Designing a Minibinder for a HEAT Repeat Protein from Maricaulis

A binder for this site had to satisfy two kinds of chemistry at once. The largely helical surface of the target, a HEAT repeat-containing protein from Maricaulis, placed aliphatic and aromatic side chains beside acidic and basic ones, so covering its nonpolar groups also meant accommodating its charges. All structures and binding effects described here were computed, not observed.

Target sequence, possibly one domain of the protein: MSDTEDTVLSMIGAALHADAPGDIIAEIEAALGSDDRWVLNACILSIGHMARRFRTYPADLKARVWLAARTSSHADVLAGTLGDAESDIATFKAEAV

Starting binder, 88 residues: NEEEEEEEELEESLLQLRIMIYQLLSYAQEAEKGKGKKEAIKKFKKFLKKFVKLAKKVLPPEERKEQLEYLISEIDDEEVKKIVKEYL

Folding the sequences together gives this model.
Amino acid sequence: MSDTEDTVLSMIGAALHADAPGDIIAEIEAALGSDDRWVLNACILSIGHMARRFRTYPADLKARVWLAARTSSHADVLAGTLGDAESDIATFKAEAV
Amino acid sequence: NEEEEEEEELEESLLQLRIMIYQLLSYAQEAEKGKGKKEAIKKFKKFLKKFVKLAKKVLPPEERKEQLEYLISEIDDEEVKKIVKEYL
Repeated sequence: MSDTEDTVLSMIGAALHADAPGDIIAEIEAALGSDDRWVLNACILSIGHMARRFRTYPADLKARVWLAARTSSHADVLAGTLGDAESDIATFKAEAV
Repeated sequence: NEEEEEEEELEESLLQLRIMIYQLLSYAQEAEKGKGKKEAIKKFKKFLKKFVKLAKKVLPPEERKEQLEYLISEIDDEEVKKIVKEYL
């Protein structure tokens, strides 16, 4: 849990403090091969952070993150996080790039 | 076994609380920008209720207070600070 926790908090911290969307995208790209519940959760949340902070989201990467989450053995526990990120995209009118 | 499962559930809840702190700070930062402030505050209030509910389940009262004070220390917007102070 501590190695996973460090990874997750680093990703989310980077998403909160990044100067540009590219840094967030790079973190998601690096993590996306994982089936770890918390790593996938952090990928989804990072899309939501990007939508809130930059009013954009990476359409192709989002599709890959959503697919990974929906096909994961953890899909049930990730559903709420997917909903939160979609709500942020809608609320802050983030545009696909 | 059941003891290992309970320890894992606690650790997961503590991680979830830490993740929720980042979510709250993100909504607070968005509120500070001014554009979309109403929406950001509405989401902040909703998410704060979720945070407090989980924190009451897994944190002693003193640690809950410390987390809320940490949020206040990181937030610049006075309206958002006031919302957090209602839970102290």

Each trial mutated the parent sequence, meaning the best design up to that point, and was judged against it.

Trial 1. Arginine 18 was mutated to tyrosine and isoleucine 19 to leucine, both in the binder's first helix. Arg18 had formed a salt bridge with target Glu5 and touched Leu9, while Ile19 lay against target Val8, Ile12 and Trp38. The pair was predicted to destabilize the complex severely and was discarded. No reliable binding mode emerged; either the lost charge or the altered branching could have been responsible.

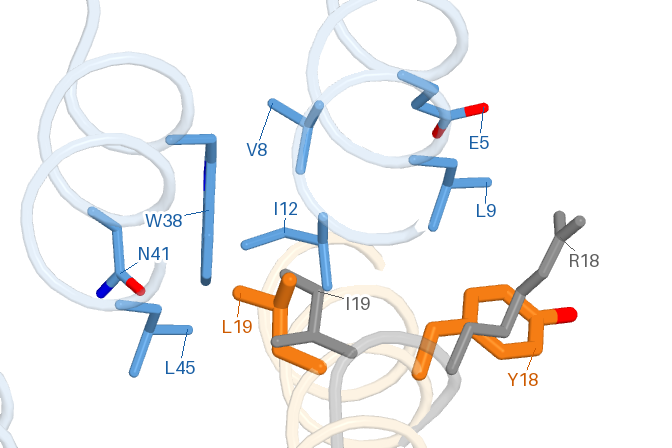
Arginine 18 to tyrosine and isoleucine 19 to leucine near target Glu5, Val8, Leu9, Ile12 and Trp38, with old side chains gray, new ones orange and target residues blue. In every panel, a dashed line is a polar contact in that particular model; a bond that most other predictions lack is treated as absent in the text.

Trial 2. Glutamate 12 became aspartate, and glutamate 39, in the second helix, became serine. Glu12 had contacted target Arg37 and Trp38, and Glu39 target Thr91. The computed effect was about neutral, so the parent stood. Asp12 kept the Arg37 salt bridge and added a hydrogen bond to Trp38, whereas Ser39 only grazed Thr91. The shorter acid apparently sufficed.

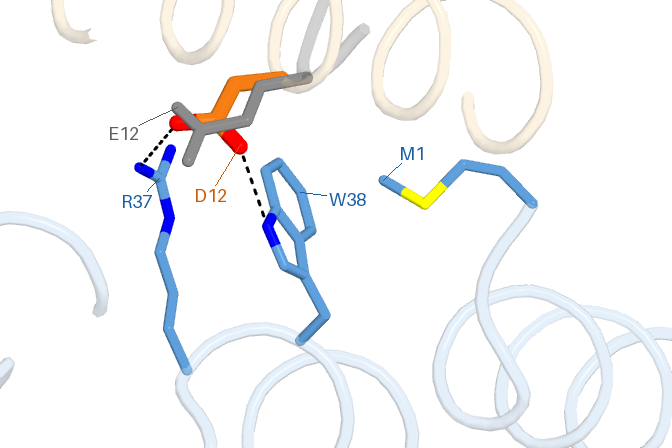
Glutamate 12 to aspartate beside target Met1, Arg37 and Trp38.

Trial 3. Glutamine 16, which rested on target Trp38, became isoleucine, and arginine 18, the partner of target Glu5, became asparagine. Predicted affinity was much lower, and neither mutation was kept. The variant could not be placed with confidence. Removal of the positive charge at 18 was again a possible cause.

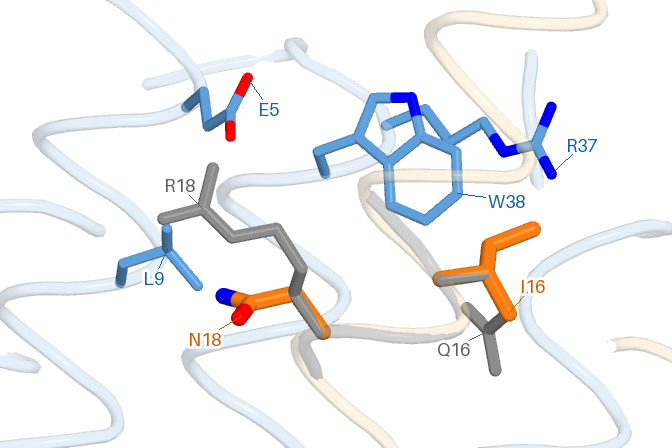
Glutamine 16 to isoleucine and arginine 18 to asparagine, superimposed on the parent's pose near target Glu5, Leu9, Arg37 and Trp38.

Trial 4. Tyrosine 22 and lysine 33, both in the first helix, were each mutated to phenylalanine. Tyr22 had covered target Ile12, Gly13 and Leu16, and Lys33 had hydrogen-bonded to the backbone of target Arg53. The modelled complex was greatly destabilized, and the parent remained. With no dependable structure, the loss could not be assigned to either the missing hydroxyl or the missing amine.

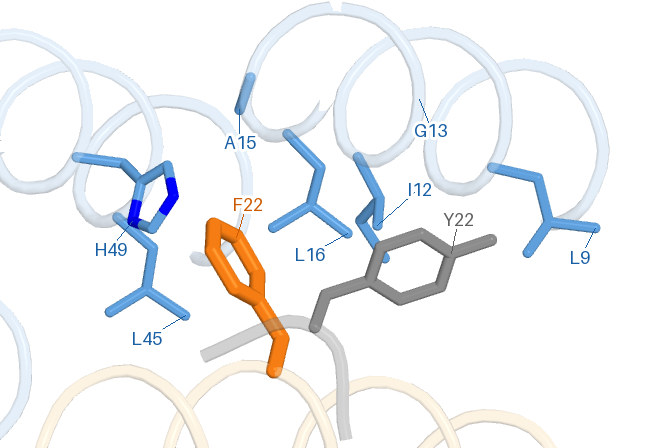
Tyrosine 22 to phenylalanine among target Leu9, Ile12, Gly13 and Leu16.

Trial 5. Glutamine 16 became asparagine and serine 26 became glycine. Gln16 had touched target Trp38, and Ser26, midway along the interface, had hydrogen-bonded to target His49 and Arg52. The predicted effect was an improvement, and this variant became the parent sequence. Asn16 stayed on Trp38, and Gly26 bonded to Arg52 through its backbone. Binder Gln29 gained hydrogen bonds to target Leu16 and Arg52, and binder Lys50 paired with target Asp84, although a few other contacts lapsed. Removing a side chain may have let the helix settle more favorably.

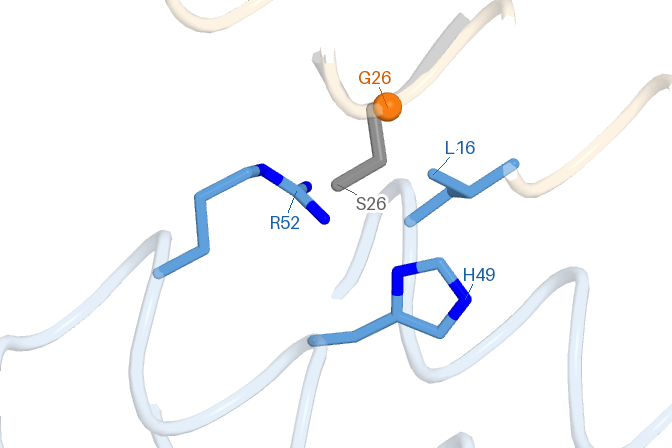
Serine 26 to glycine facing target Leu16, His49 and Arg52.

Trial 6. Glutamate 30 became leucine and lysine 33 became tyrosine. Near the end of the first helix, Glu30 had lain against target Arg52 and Phe92 and formed a salt bridge with Arg55; Lys33 now only brushed target Arg53. Computed affinity fell sharply, and the pair was dropped. Leu30 preserved the packing but not the salt bridge, and Tyr33 found no lasting partner. This arginine-rich patch probably favored an acid.

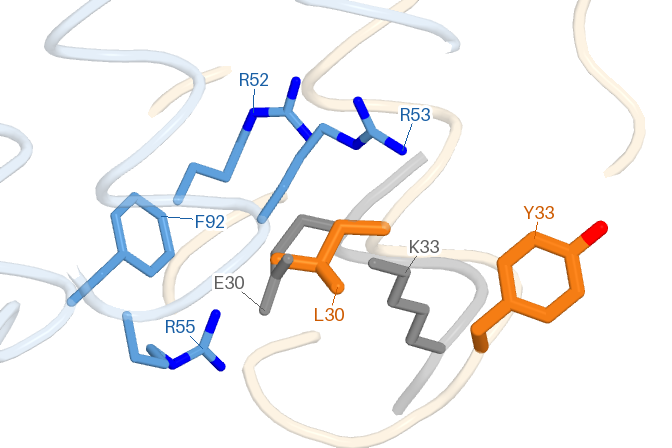
Glutamate 30 to leucine and lysine 33 to tyrosine near target Arg52, Arg53, Arg55 and Phe92.

Trial 7. Leucine 15 became asparagine and glutamine 29 became glutamate. Leu15 had touched target Glu5 and Trp38, while Gln29 bonded to target Arg52 and the Leu16 backbone. The predicted complex was far less stable, and the parent was retained. No credible pose resulted. Asparagine may have covered the tryptophan poorly, and glutamate would ordinarily be unable to donate a hydrogen bond to a backbone carbonyl.

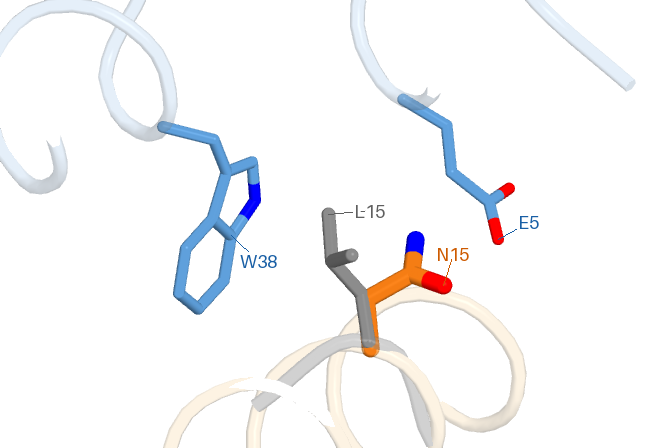
Leucine 15 to asparagine, superimposed on the parent's pose beside target Glu5 and Trp38.

Trial 8. Glycine 26, whose backbone bonded to target Arg52, was returned to serine, and isoleucine 72, in the third helix and clear of the target, became valine. The effect on modelled binding was a large reduction, so both were rejected. Ser26 regained its bonds to His49 and Arg52, but binder Tyr27 lost its packing with Arg52 and the Lys50 salt bridge disappeared. The serine's extra hydrogen bonds seemed not to compensate, although Val72 might also have disturbed the binder's fold.

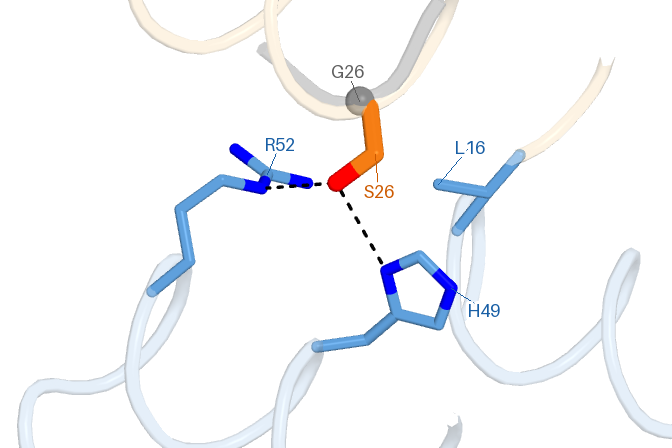
Glycine 26 to serine facing target Leu16, His49 and Arg52.

Trial 9. Arginine 18, paired with target Glu5, became lysine, and arginine 64, in the third helix with no stable target contact, became methionine. Predicted affinity was higher, and both mutations entered the parent sequence. Lys18 kept the salt bridge and also lay against target Leu9, while Met64 stayed off the interface. Lysine plausibly suited a spot needing both charge and an aliphatic stem, though its contribution was not isolated.

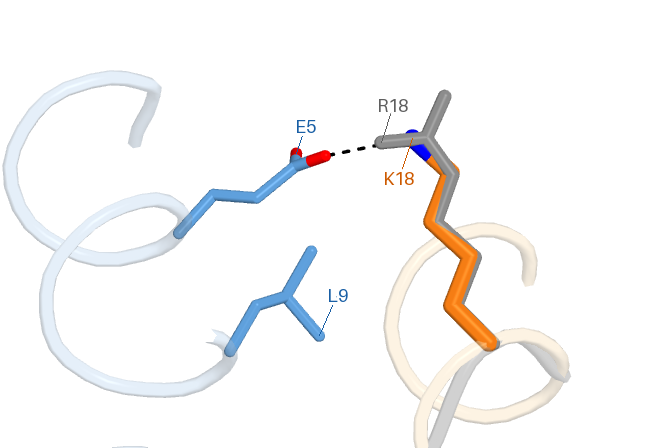
Arginine 18 to lysine beside target Glu5 and Leu9.

Trial 10. Glycine 36, in the loop after the first helix, became tyrosine, and phenylalanine 47, in the second helix, became histidine. Gly36 had only skimmed target Arg55 and Phe92, as Phe47 had target Asp84. The pair stabilized the modelled complex and was carried forward. Tyr36 spread across Arg55, Phe92 and Lys93, while His47 remained marginal. Binder Glu12 gained contacts with target Met1 and Trp38, and the Gln29 bond to Arg52 and the Lys50 salt bridge were lost. The new ring offered the likeliest explanation, since aromatics pack well against both other rings and long basic side chains.

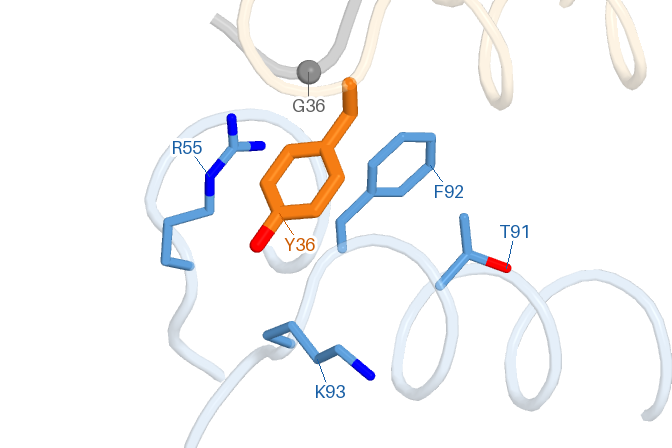
Glycine 36 to tyrosine near target Arg55, Thr91, Phe92 and Lys93.

Trial 11. Leucine 15 became asparagine and lysine 43 became phenylalanine. Leu15 had touched target Glu5, Leu9 and Trp38. From the second helix, Lys43 had made polar bonds to target Ser87 and Asp88 and lain along Thr91 and Phe92. The computed effect was a steep reduction, and the parent stood. Asn15 reached only Trp38, and Phe43 kept only the packing. The repeated loss with Asn15 suggested that this position needed nonpolar bulk.

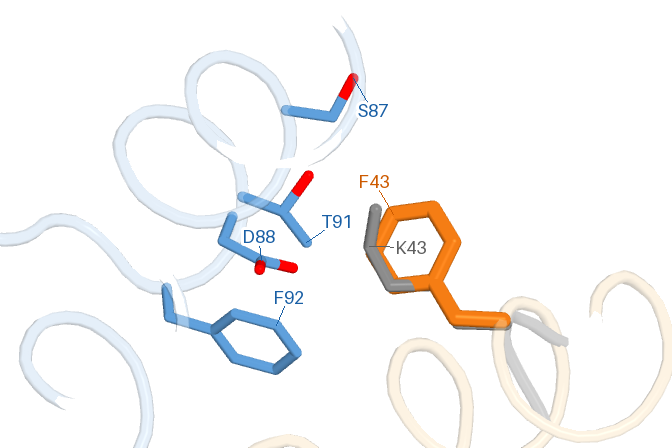
Lysine 43 to phenylalanine beside target Ser87, Asp88, Thr91 and Phe92.

Trial 12. Glycine 26, held by its backbone to target Arg52, became valine, and lysine 43, the partner of target Asp88, became histidine. Expected affinity was far lower, and neither was adopted. Val26 pressed against target Leu16, His49 and Arg52 without the backbone bond, and His43 contacted Ser87 and Thr91 without the salt bridge. As with Ser26, binder Tyr27 came away from Arg52, hinting that a side chain at 26 acted as a wedge.

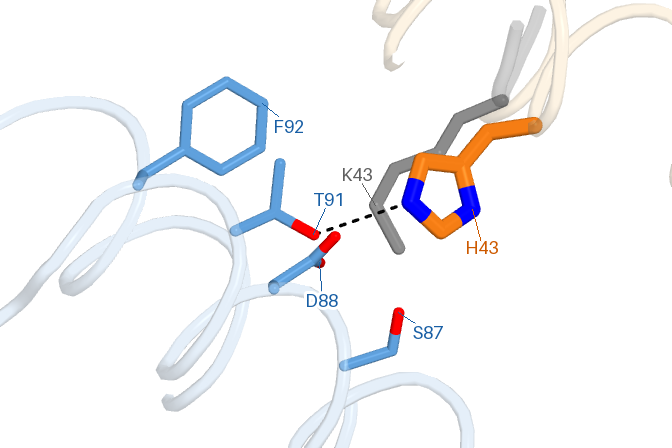
Lysine 43 to histidine beside target Ser87, Asp88, Thr91 and Phe92.

Trial 13. Tyrosine 36, lying on target Arg55, Phe92 and Lys93, became phenylalanine, and lysine 43, bonded to target Ser87 and Asp88, became leucine. The predicted stability of the complex was essentially unchanged, and the parent was kept. Phe36 reproduced the tyrosine's contacts, Leu43 held Thr91 and Phe92, and binder His47 settled against target Asp84. Both the hydroxyl at 36 and the salt bridge at 43 appeared dispensable, so loss of that bridge alone was unlikely to explain the previous two trials.

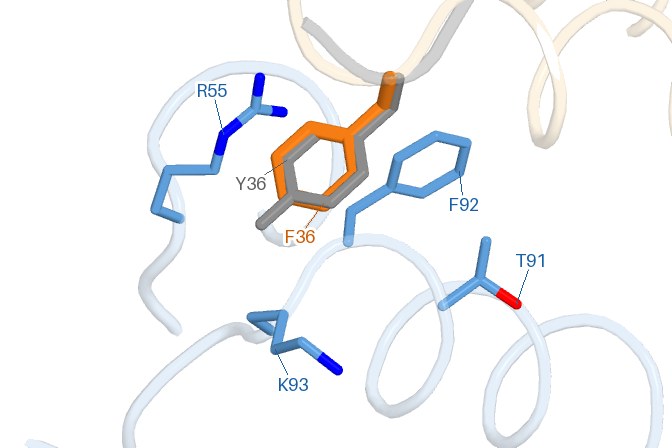
Tyrosine 36 to phenylalanine near target Arg55, Thr91, Phe92 and Lys93.

Trial 14. Asparagine 16, on target Trp38, was returned to glutamine, and glutamine 29, now only lightly touching target Leu16, His17 and Arg52, became methionine. The modelled effect was roughly neutral, leaving the parent in place. Gln16 still met Trp38, and Met29 rested on Leu16. This tolerance at 16 pointed to Gly26 as the more probable source of the gain in trial 5.

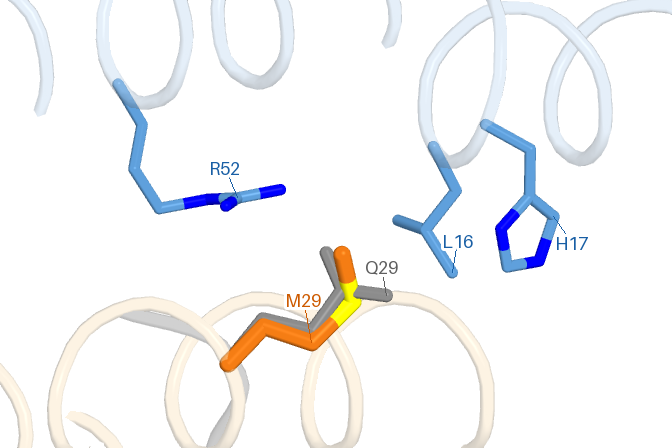
Glutamine 29 to methionine near target Leu16, His17 and Arg52.

Trial 15. Tyrosine 22, covering target Leu9, Ile12 and Leu16, became glutamate, and glutamate 30, paired with target Arg55, became arginine. Predicted affinity was much lower, and the variant was set aside. Glu22 no longer reached Leu9, and Arg30 traded the salt bridge for hydrogen bonds to the backbone of target Arg52 and Arg53. An acid on a nonpolar patch and a cation among arginines were both plausible penalties.

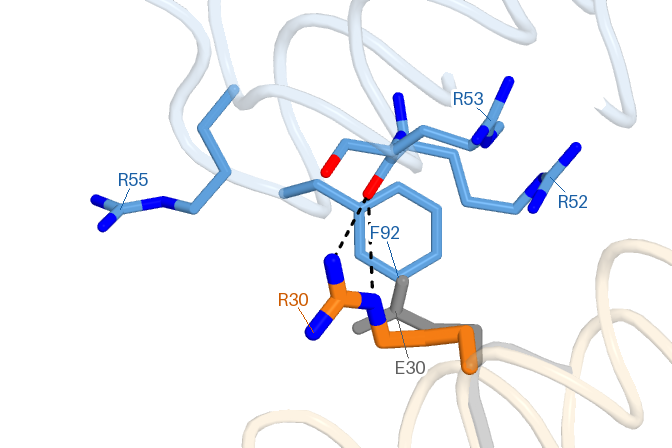
Glutamate 30 to arginine among target Arg52, Arg53, Arg55 and Phe92.

Trial 16. Glutamine 23 became leucine and tyrosine 27 became glutamate, one helical turn apart. Gln23 had hydrogen-bonded to target His49; Tyr27 had touched target Arg52, Asp88 and Phe92 and bonded to Asp88. The pair destabilized the computed complex and was not retained. Leu23 and Glu27 made only glancing contact with His49 and Arg52, respectively. The loss of hydrogen bonding and ring packing probably accounted for the decline.

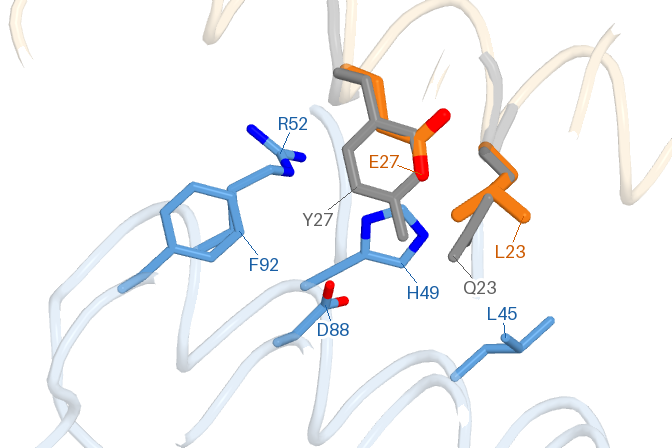
Glutamine 23 to leucine and tyrosine 27 to glutamate near target His49, Arg52, Asp88 and Phe92.

Trial 17. Glutamine 29, at the fringe of target Leu16, His17 and Arg52, became asparagine, and glutamate 30, paired with target Arg55, became methionine. The predicted effect was a large reduction, and the parent remained. Asn29 lost steady contact, while Met30, like Leu30, touched Arg52 and Phe92 but could not offset Arg55. This strengthened the case for an acid at 30, although every replacement there had come with a second mutation.

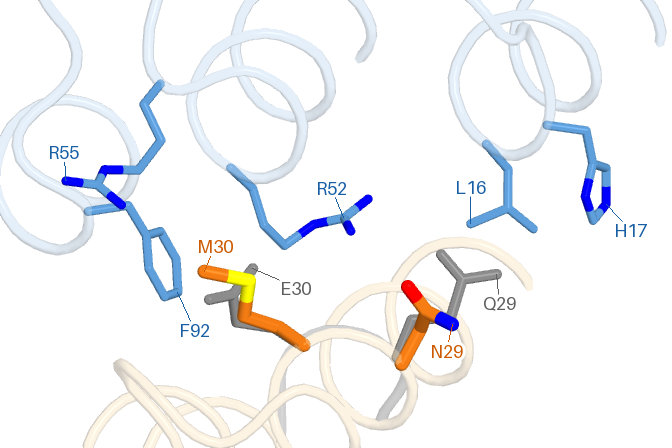
Glutamine 29 to asparagine and glutamate 30 to methionine near target Leu16, His17, Arg52, Arg55 and Phe92.

Trial 18. Leucine 15, against target Glu5, Leu9 and Trp38, became threonine, and tyrosine 27, against target Arg52, Asp88 and Phe92, became methionine. Modelled affinity dropped greatly, and both were discarded. Thr15 gained a hydrogen bond to Glu5 but lost Leu9, and Met27 lost Asp88. A new polar bond seemingly could not make up for the coverage and tyrosine hydroxyl given up.

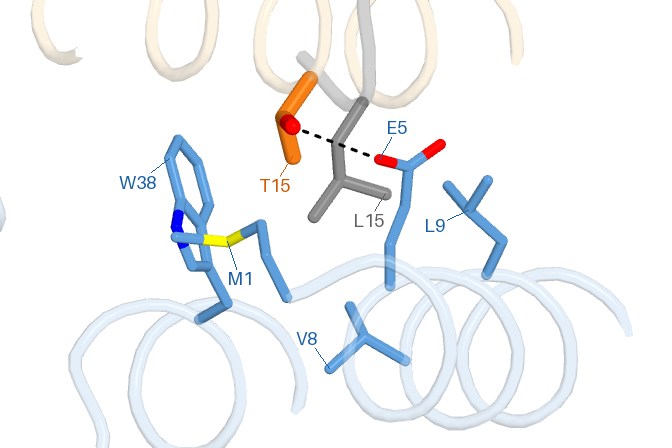
Leucine 15 to threonine beside target Glu5, Leu9 and Trp38.

Trial 19. Asparagine 16, on target Trp38, became valine, and glutamine 23, bonded to target His49, became asparagine. The pair was predicted to destabilize the complex, and the parent was kept. Both new residues preserved those contacts, although binder Glu12 lost its Met1 contact and Trp38 hydrogen bond. The contacts did not clearly explain the result.

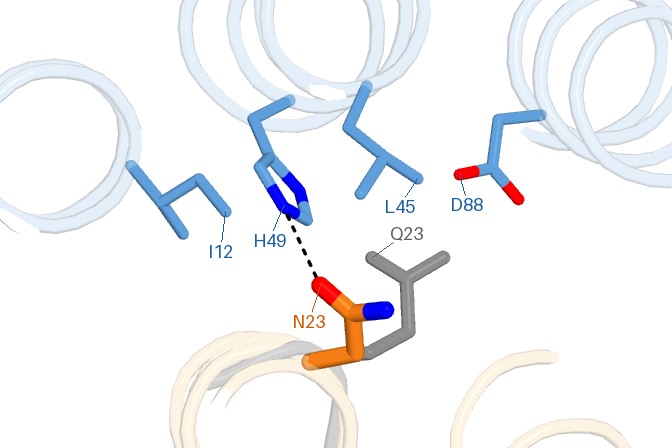
Glutamine 23 to asparagine near target Ile12, Leu45, His49 and Asp88.

The best design overall was that of trial 10, which carried Asn16, Lys18, Gly26, Tyr36, His47 and Met64. Its interface was modelled with confidence, and its predicted binding was far better than that of the starting binder.

Final sequence: NEEEEEEEELEESLLNLKIMIYQLLGYAQEAEKGKYKKEAIKKFKKHLKKFVKLAKKVLPPEEMKEQLEYLISEIDDEEVKKIVKEYL

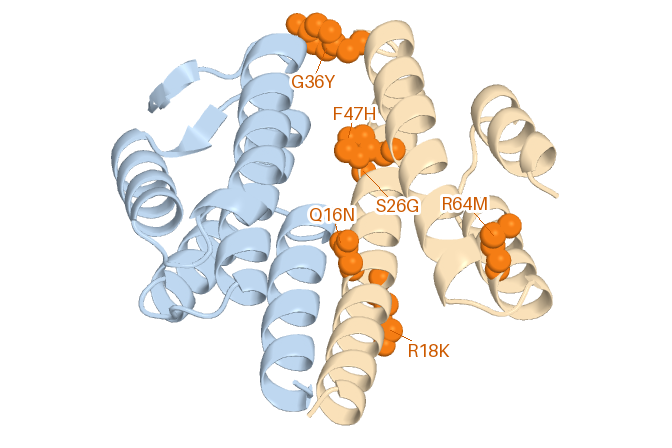
The final complex, with the target pale blue, the binder pale orange and side chains that differ from the start shown as orange spheres.

The predictions favored a binder whose first helix carried most of the interface, with the caution that mutations were always tested in pairs. Over target Val8, Leu9, Ile12, Leu16 and Trp38, the best design placed the large side chains of Leu15, Ile19 and Tyr22, flanked by an acid at 12 and a cation at 18, preferably lysine, for target Glu5. In the middle, the models favored Gln23 for target His49, glycine at 26 against Arg52, and Tyr27 for its ring and its bond to Asp88. At the far end, they favored Glu30 for target Arg55 and an aromatic ring at 36 over Arg55, Phe92 and Lys93. Position 43 accepted lysine or leucine along target Thr91 and Phe92, and positions 16 and 29 allowed some variation. The changes to avoid, on this computed evidence, were small polar residues at 15, a side chain at 26, loss of the charge at 18 or 30, and replacement of Tyr22, Gln23 or Tyr27.